User: The target is a DSBA-like thioredoxin domain-containing protein from Burkholderiales.

Target sequence: MTIEAFFDFVCPWCLIGKRNLQAAASRLAEARPDVSLKLLWRSHQLLPDTPVGGFDYQAFYLARLGSLDAIARRRAQVRQAGSAAGVNFNFERIALLPNTAAAHDLVAYAAGHGDEVQVAALIERLFCAYFMDGEDIGDFSVLERLGLDSGLDRQGLAEHLEASPGRHGGSVRQLPPAGYAISGVPCFVFNGTQALSGAHPPDTIFEAMLRSVRG

Starting nanobody, numbered sequentially: QVQLVESGGGLVQAGGSLRLSCAASESTVSINAMGWFRQAPGPEREFVATILIRLGSTYYRNSVKGRFTISRDNAKNTVYLQMNNMKPEDTAVYYCAAIRFGDKGSESFIMYWGQGTQVTVSS

Modelled complex:
């Protein structure tokens, strides 16, 4: 069974969805050890016009949401959902809204040069660096450190980062299977045929996995 | 289409002042934020300052706080950057930028860029 997970790093629901997907995958491995599961991580950059070097985080969300109270309400909602998934967001530590193109390029590099465990670990490290530590994941020194911490080869990683198209910004959105339109993230596409949009609870994702196995 | 025209760049001695202006081709009512970015020799434009058009709130890169002031004149569809106590590291091409968000509930936005104005700070 193949699941394509569409995501962006600036989306807190994508981190929640990733944690819930992993919980559902663990349940599937226990319930159906005969089923091979392949996770494919698909880039869906939400804010492709973000300048290289980032944008002021508070200014962006104040302009987008209209008030400090609206920001606080959205953060409270996300924190409540995150707590259920074991995620503790530190929004107050975030100074810059990053262009995520280079982070996605790094994930694509890892997918070609590492195993699925290394790729999933790198994605987790990128999310946590941003949402927990408030690091600029558009910064190439940060990306290099996270790549090395995830077990990528130092020389190969340095060469990749030097050549990364994400140094100049741009838009990174991988195409969904034919006949699907991805309207938002996270989105999970099962065997290229069924889509589950949003950060659903692990039980809902697990039931979708079981339906895709039966066929 | 929004067009942005910068003016006020030039040569200044360290410790001096310059004022940049950015005029928008149409009313800023549809623009959510305007601001300034700069590019020294190198690949990146770095954020300098922004002003929220409706709310008037201002935000600055840490290295320019207390030295630079962004302001607006909505009647003239213009934002200004007052740059005081300038340093050689402020030497760059300064770009005016405007941001317009998409429809309510959309994650998308559009950046409009000016052509840039050179600012050079001599020691």
């Amino acid at each position: 069974m193949t699941i394509e997970a569409f995501f962006d790093f600036v989306c807190p629901w994508c981190l929640i969805g990733k944690r819930n997907l992993q919980a559902a995958a663990s349940r599937l491995a226990e319930a159906r050890p005969d089923v091979s599961l392949k996770l494919l991580w698909r880039s869906h950059q939400l804010l492709p016009d973000t300048p290289v070097g980032g944008f002021d985080y508070q200014a962006f969300y104040l302009a987008r949401l209209g008030s400090l109270d609206a920001i606080a309400r959205r953060r409270a909602q996300v924190r409540q959902a995150g707590s259920a998934a074991g995620v503790n967001f530190n929004f107050e530590r975030i100074a810059l809204l990053p262009n995520t193109a280079a982070a996605h390029d790094l994930v694509a590099y890892a997918a070609g040069h590492g195993d699925e465990v290394q790729v999933a670990a790198l994605i987790e490290r990128l999310f946590c660096a941003y949402f927990m530590d408030g690091e600029d994941i558009g910064d190439f020194s940060v990306l290099e450190r996270l790549g090395l911490d995830s077990g990528l080869d130092r020389q190969g990683l340095a060469e990749h980062l030097e050549a990364s198209p994400g140094r100049h910004g741009g838009s990174v959105r991988q195409l969904p299977p034919a006949g699907y339109a991805i309207s938002g993230v996270p989105c999970f596409v099962f065997n290229g045929t069924q889509a589950l949009s949003g950060a659903h609870p692990p039980d809902t994702i697990f039931e979708a996995m079981l339906r895709s196995v039966r066929g | 289409q929004v067009q942005l025209v910068e003016s006020g760049g030039g040569l200044v001695q360290a410790g001096g002042s310059l004022r940049l202006s950015c005029a928008a081709s149409e009313s800023t009512v549809s623009i959510n934020a305007m601001g300034w970015f700069r590019q020294a020799p190198g690949p990146e434009r770095e954020f300098v300052a922004t002003i929220l058009i409706r709310l008037g709130s201002t935000y600055y890169r840490n290295s320019v706080k207390g030295r630079f002031t962004i302001s607006r004149d909505n009647a003239k569809n213009t934002v200004y950057l007052q740059m005081n106590n300038m340093k050689p590291e402020d030497t760059a091409v300064y770009y005016c930028a405007a941001i317009r968000f998409g429809d309510k509930g959309s994650e998308s936005f559009i950046m409009y860029w000016g052509q840039g104005t050179q600012v050079t700070v001599s020691s």

Model: All structures and binding changes here come from computational modelling, not measurement.

User: Classify the effect of the nanobody mutations R54T and F109Y together: enhancing, neutral or detrimental?

Model: Strongly detrimental, by prediction. Originally, Arg54 in CDR2 hydrogen-bonds to the backbone of target Gly66, and Phe109 in CDR3 rests against target Leu47, Asp49, Thr50 and Phe60. The variant has no reliable pose, so neither mutation can be singled out. The starting design remains the incumbent.

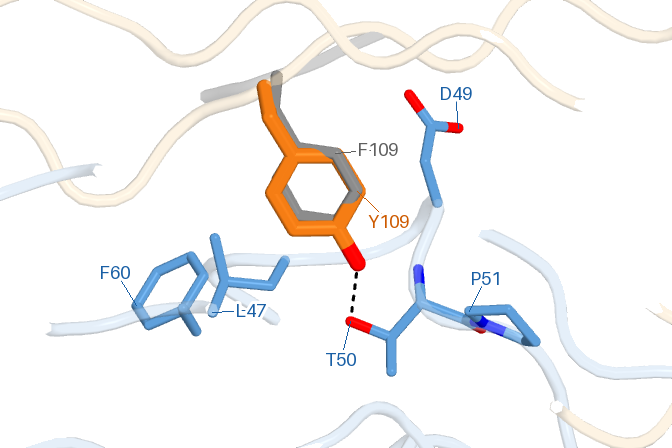
F109Y near target Leu47, Asp49, Thr50 and Phe60, with the old side chain gray, the new one orange and target residues blue. Each close-up shows one of several predicted models, with close polar atoms joined by dashes; the text counts only contacts that most of the models share.

User: Claim: the F101Y variant and the incumbent bind about equally. True or false?

Model: False; it is predicted to bind far worse. Phe101 in CDR3 lies against Phe60, Ala63 and Arg64 on a target helix. Tyrosine adds only a hydroxyl, yet no convincing pose emerges, which suggests little room for a polar tip.

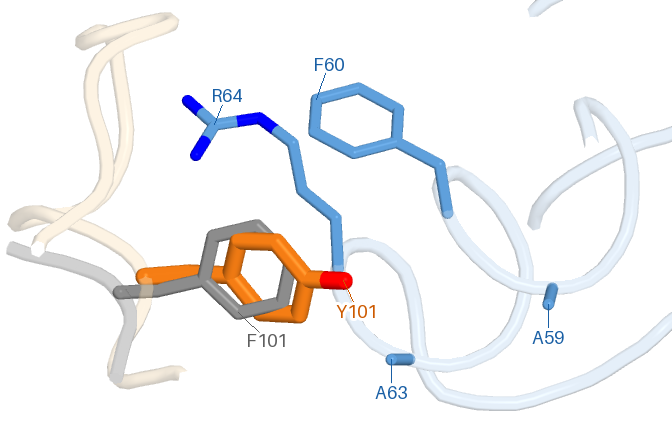
F101Y near target Ala59, Phe60, Ala63 and Arg64.

User: How would you characterise the impact of L52I with S57D on the bound state?

Model: The modelled bound state is greatly stabilised, and both CDR2 mutations carry forward. Ile52 keeps leucine's contacts with target Ala59, Leu62 and Ala63, while Asp57 presses on Leu62, which serine only grazed. The backbone of binder Met111 gains a hydrogen bond to target Asp49, though binder Ser106 loses its bond to target Arg64. A snugger fit along the helix is plausible, but the credit belongs to the pair.

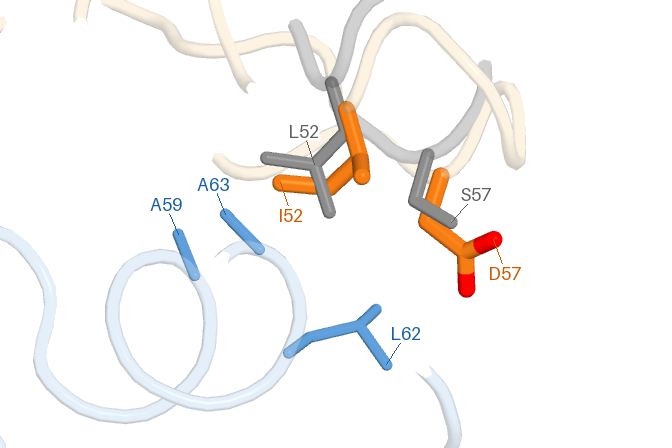
L52I and S57D near target Ala59, Leu62 and Ala63.

User: Is I110Y enhancing, neutral or detrimental?

Model: Detrimental to predicted affinity, so it is dropped. Either side chain at this CDR3 position only brushes target Asp49, but the neighbouring Met111 loses its hydrogen bond to that residue. The ring may disturb the loop while adding no useful contact.

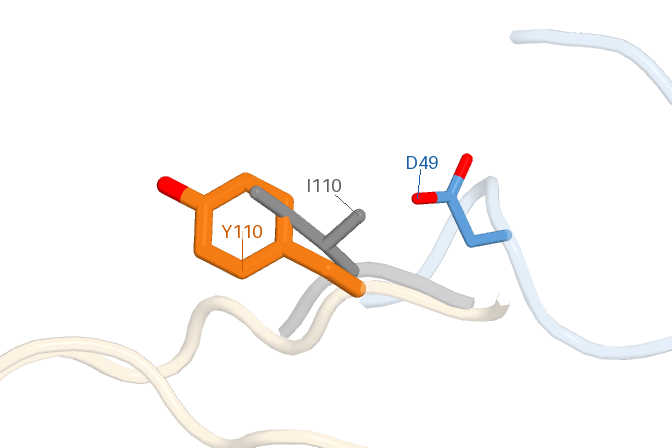
I110Y near target Asp49.

User: True or false: the F109P variant binds about as well as the incumbent.

Model: True, as modelled, and the incumbent stays. Proline retains contact with target Leu47 but gives up Asp49 and Phe60, and the Met111 hydrogen bond goes. New contacts may compensate: binder Ile99 reaches target Phe60, and binder Asn32 bonds to the backbone of target Ala63.

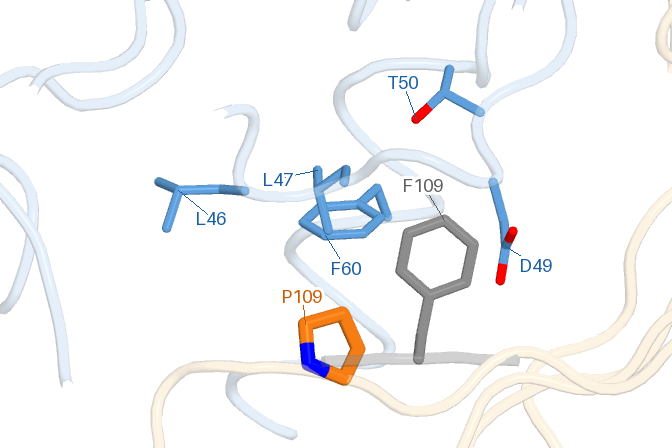
F109P near target Leu46, Leu47, Asp49, Thr50 and Phe60.

User: What does A33L do to the bound state?

Model: It is predicted to stabilise it, and this variant becomes the incumbent. Alanine in CDR1 scarcely reaches target Ala63, whereas leucine nestles against Phe55, Ala59 and Ala63, probably filling a hydrophobic gap. Binder Ser106 regains its bond to target Arg64, while binder Glu107 loses its salt bridge there.

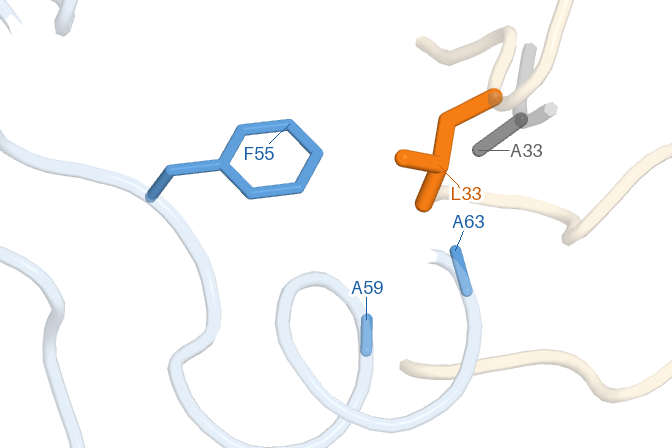
A33L near target Phe55, Ala59 and Ala63.

User: How would you classify S108F?

Model: Neutral in the prediction, and it is not kept. Serine in CDR3 skims target Arg64, and phenylalanine merely skims Leu46, Leu47 and Pro48 instead. Hydrophobic bulk seems to offer little unless it settles against something.

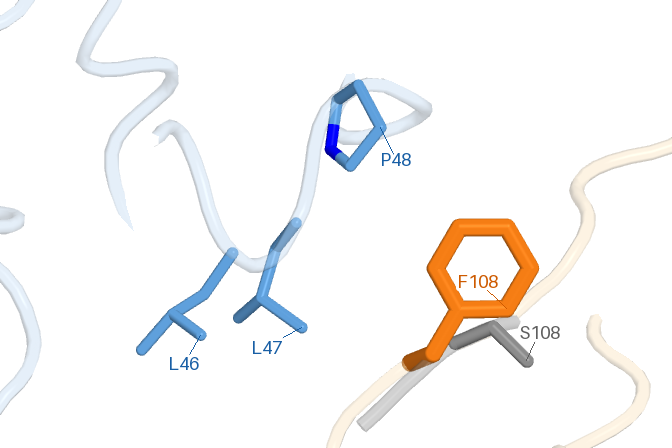
S108F near target Leu46, Leu47 and Pro48.

User: Claim: L55Y with G102P leaves binding about the same. True or false?

Model: False; computed binding is much weaker. In CDR2, Tyr55 trades leucine's contact with target Leu62 for a backbone hydrogen bond to target Gly66, and binder Arg54 loses its own bond there. In CDR3, Gly102 grazes target Arg64, while proline makes no lasting contact. The Met111 bond also disappears. Lost packing or a stiffened loop could be responsible.

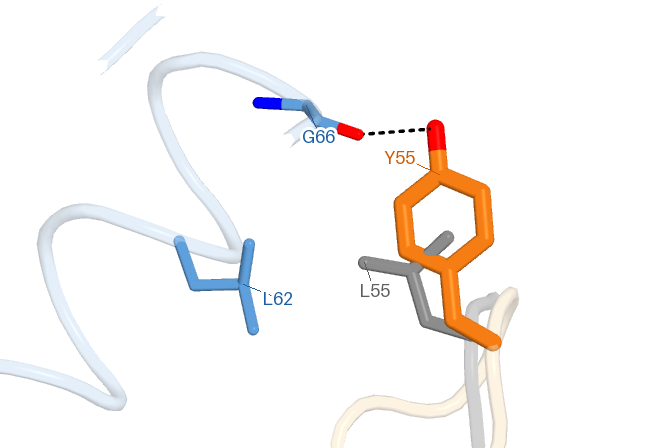
L55Y near target Leu62 and Gly66.

User: How do I52E and Y59F together affect the bound state?

Model: They greatly destabilise it in the prediction. Ile52 covers target Ala59, Leu62 and Ala63, and Tyr59, also in CDR2, lies along target Asp56, Gln58 and Ala59. The variant cannot be placed with confidence. A charge on that nonpolar patch is the likelier problem, but the missing hydroxyl may matter too.

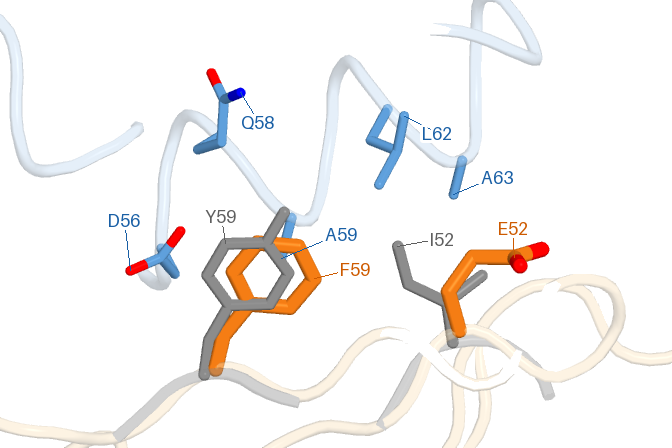
I52E and Y59F near target Asp56, Gln58, Ala59, Leu62 and Ala63.

User: Classify L33A with F109Y: enhancing, neutral or detrimental?

Model: Heavily detrimental to modelled affinity. Returning to Ala33 gives up the packing on target Phe55 and Ala59, and binder Thr50 and Ile99 also leave Phe55. Tyr109 holds target Leu47 and Asp49 but loses target Thr50 and Phe60. Contacts gained elsewhere, including a backbone bond from binder Arg45 to target Gly53, apparently cannot make up the loss.

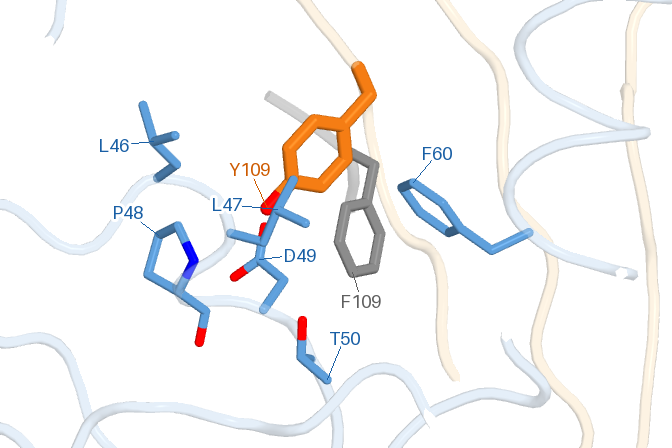
F109Y near target Leu47, Asp49, Thr50 and Phe60.

User: True or false: the variant with R54Y and F101M matches the incumbent.

Model: False; it is expected to bind far worse. Tyr54 loses arginine's bond to target Gly66 and finds no steady replacement. Met101 touches the same target residues as phenylalanine, Phe60, Ala63 and Arg64, but the Met111 bond is lost. Either mutation could account for the drop.

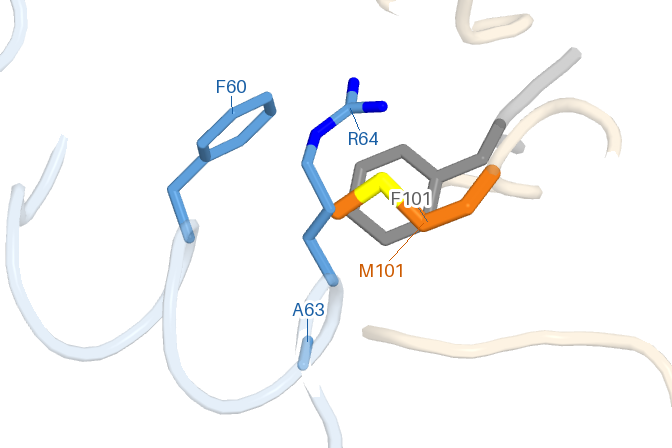
F101M near target Phe60, Ala63 and Arg64.

User: How would you characterise the impact of F101L alone?

Model: The computed bound state is severely destabilised. Leucine still meets target Phe60, Ala63 and Arg64, and Met111 again loses its bond to target Asp49. Those contacts hardly explain so large a fall. Taken with the tyrosine and methionine results, it suggests this site favors a flat, wholly nonpolar ring.

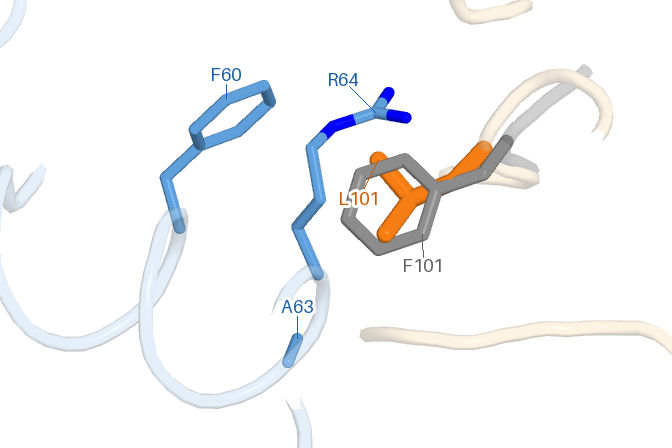
F101L near target Phe60, Ala63 and Arg64.

User: Are F109D and M111Q together enhancing, neutral or detrimental?

Model: Sharply detrimental by prediction. In the incumbent, Phe109 covers target Leu47, Asp49, Thr50 and Phe60, while Met111 lies against target Asp49, Pro51 and Phe55. With both CDR3 residues polar, no dependable pose remains. Hydrophobic packing is presumably lost, and Asp109 might also repel target Asp49.

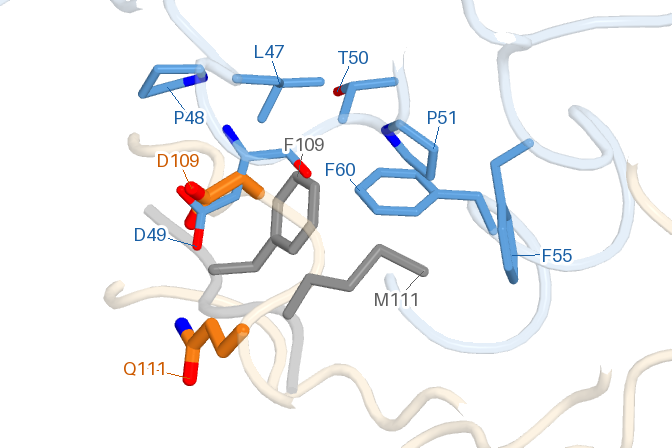
F109D and M111Q near target Leu47, Asp49, Pro51, Phe55 and Phe60, with the variant laid onto the earlier design's pose.

User: Claim: the L33H variant and the incumbent bind about equally. True or false?

Model: False; predicted binding is far weaker. The nanobody adopts a different pose, in which histidine hydrogen-bonds to target Asp49 and touches Phe55 and Phe60, leaving leucine's partners Ala59 and Ala63. A polar ring probably suits the original hydrophobic gap poorly, despite the new bond.

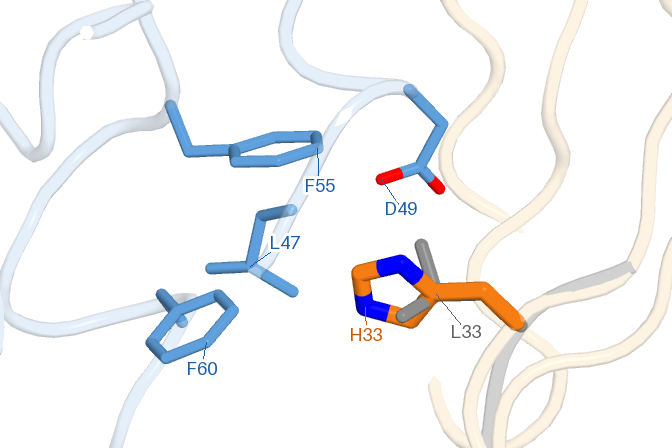
L33H near target Leu47, Asp49, Phe55 and Phe60, with the old binder laid onto the new pose.

User: What is the impact of G102R with E107D on the bound state?

Model: It is stabilised in the model, and both CDR3 mutations are kept. Glu107 only brushes target Leu46, Leu47 and Arg64. The shorter Asp107 forms salt bridges with target Arg64 and Arg74, hydrogen-bonds to Tyr61, and rests against Phe60 and Tyr61. Binder Lys104 adds a backbone bond to Arg64. Arg102 has no stable target contact, so aspartate looks like the main contributor, although neither mutation is tested alone.

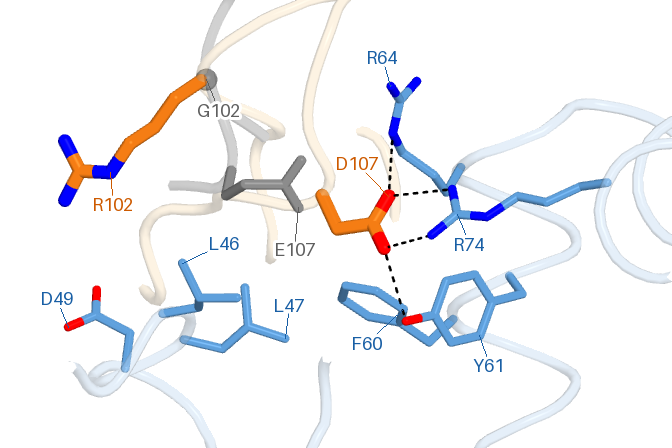
E107D and G102R near target Phe60, Tyr61, Arg64 and Arg74.

User: Which design is best overall?

Model: The incumbent from that round, carrying A33L, L52I, S57D, G102R and E107D. It has a confidently modelled interface and is predicted to bind far better than the start.

Final sequence: QVQLVESGGGLVQAGGSLRLSCAASESTVSINLMGWFRQAPGPEREFVATIIIRLGDTYYRNSVKGRFTISRDNAKNTVYLQMNNMKPEDTAVYYCAAIRFRDKGSDSFIMYWGQGTQVTVSS

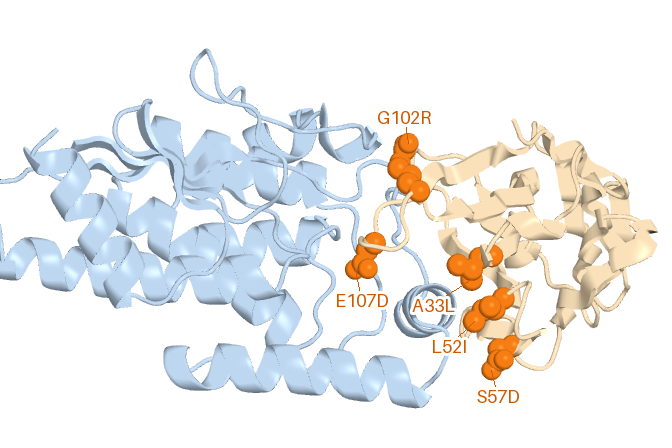
The final complex, with the target pale blue, the binder pale orange and side chains that differ from the start as orange spheres.

User: What does this target want from a binder?

Model: The predictions favor close nonpolar packing on the target's Phe55 and the helix face bearing Ala59, Phe60, Leu62 and Ala63. On the binder, that means leucine at 33 and 55, isoleucine at 52 alongside Asp57, and above all phenylalanine at 101. Binder Phe109 and Met111 cover the target loop around Asp49, with proline tolerated at 109, while framework Phe37, Phe47 and Trp113 extend the contact across target Pro51, Phe55 and Asp56.

Among polar contacts, they favor binder Asp107, introduced with Arg102, facing target Tyr61, Arg64 and Arg74, plus backbone hydrogen bonds to target Asp49 and Arg64. Keeping binder Arg54 is prudent, though it is never changed alone.

They argue against replacing Phe101, putting histidine at 33 or adding bulk at the peripheral positions 108 and 110. Polar or charged side chains at 52, 109 and 111 also look unfavorable, though that evidence comes only from paired mutations.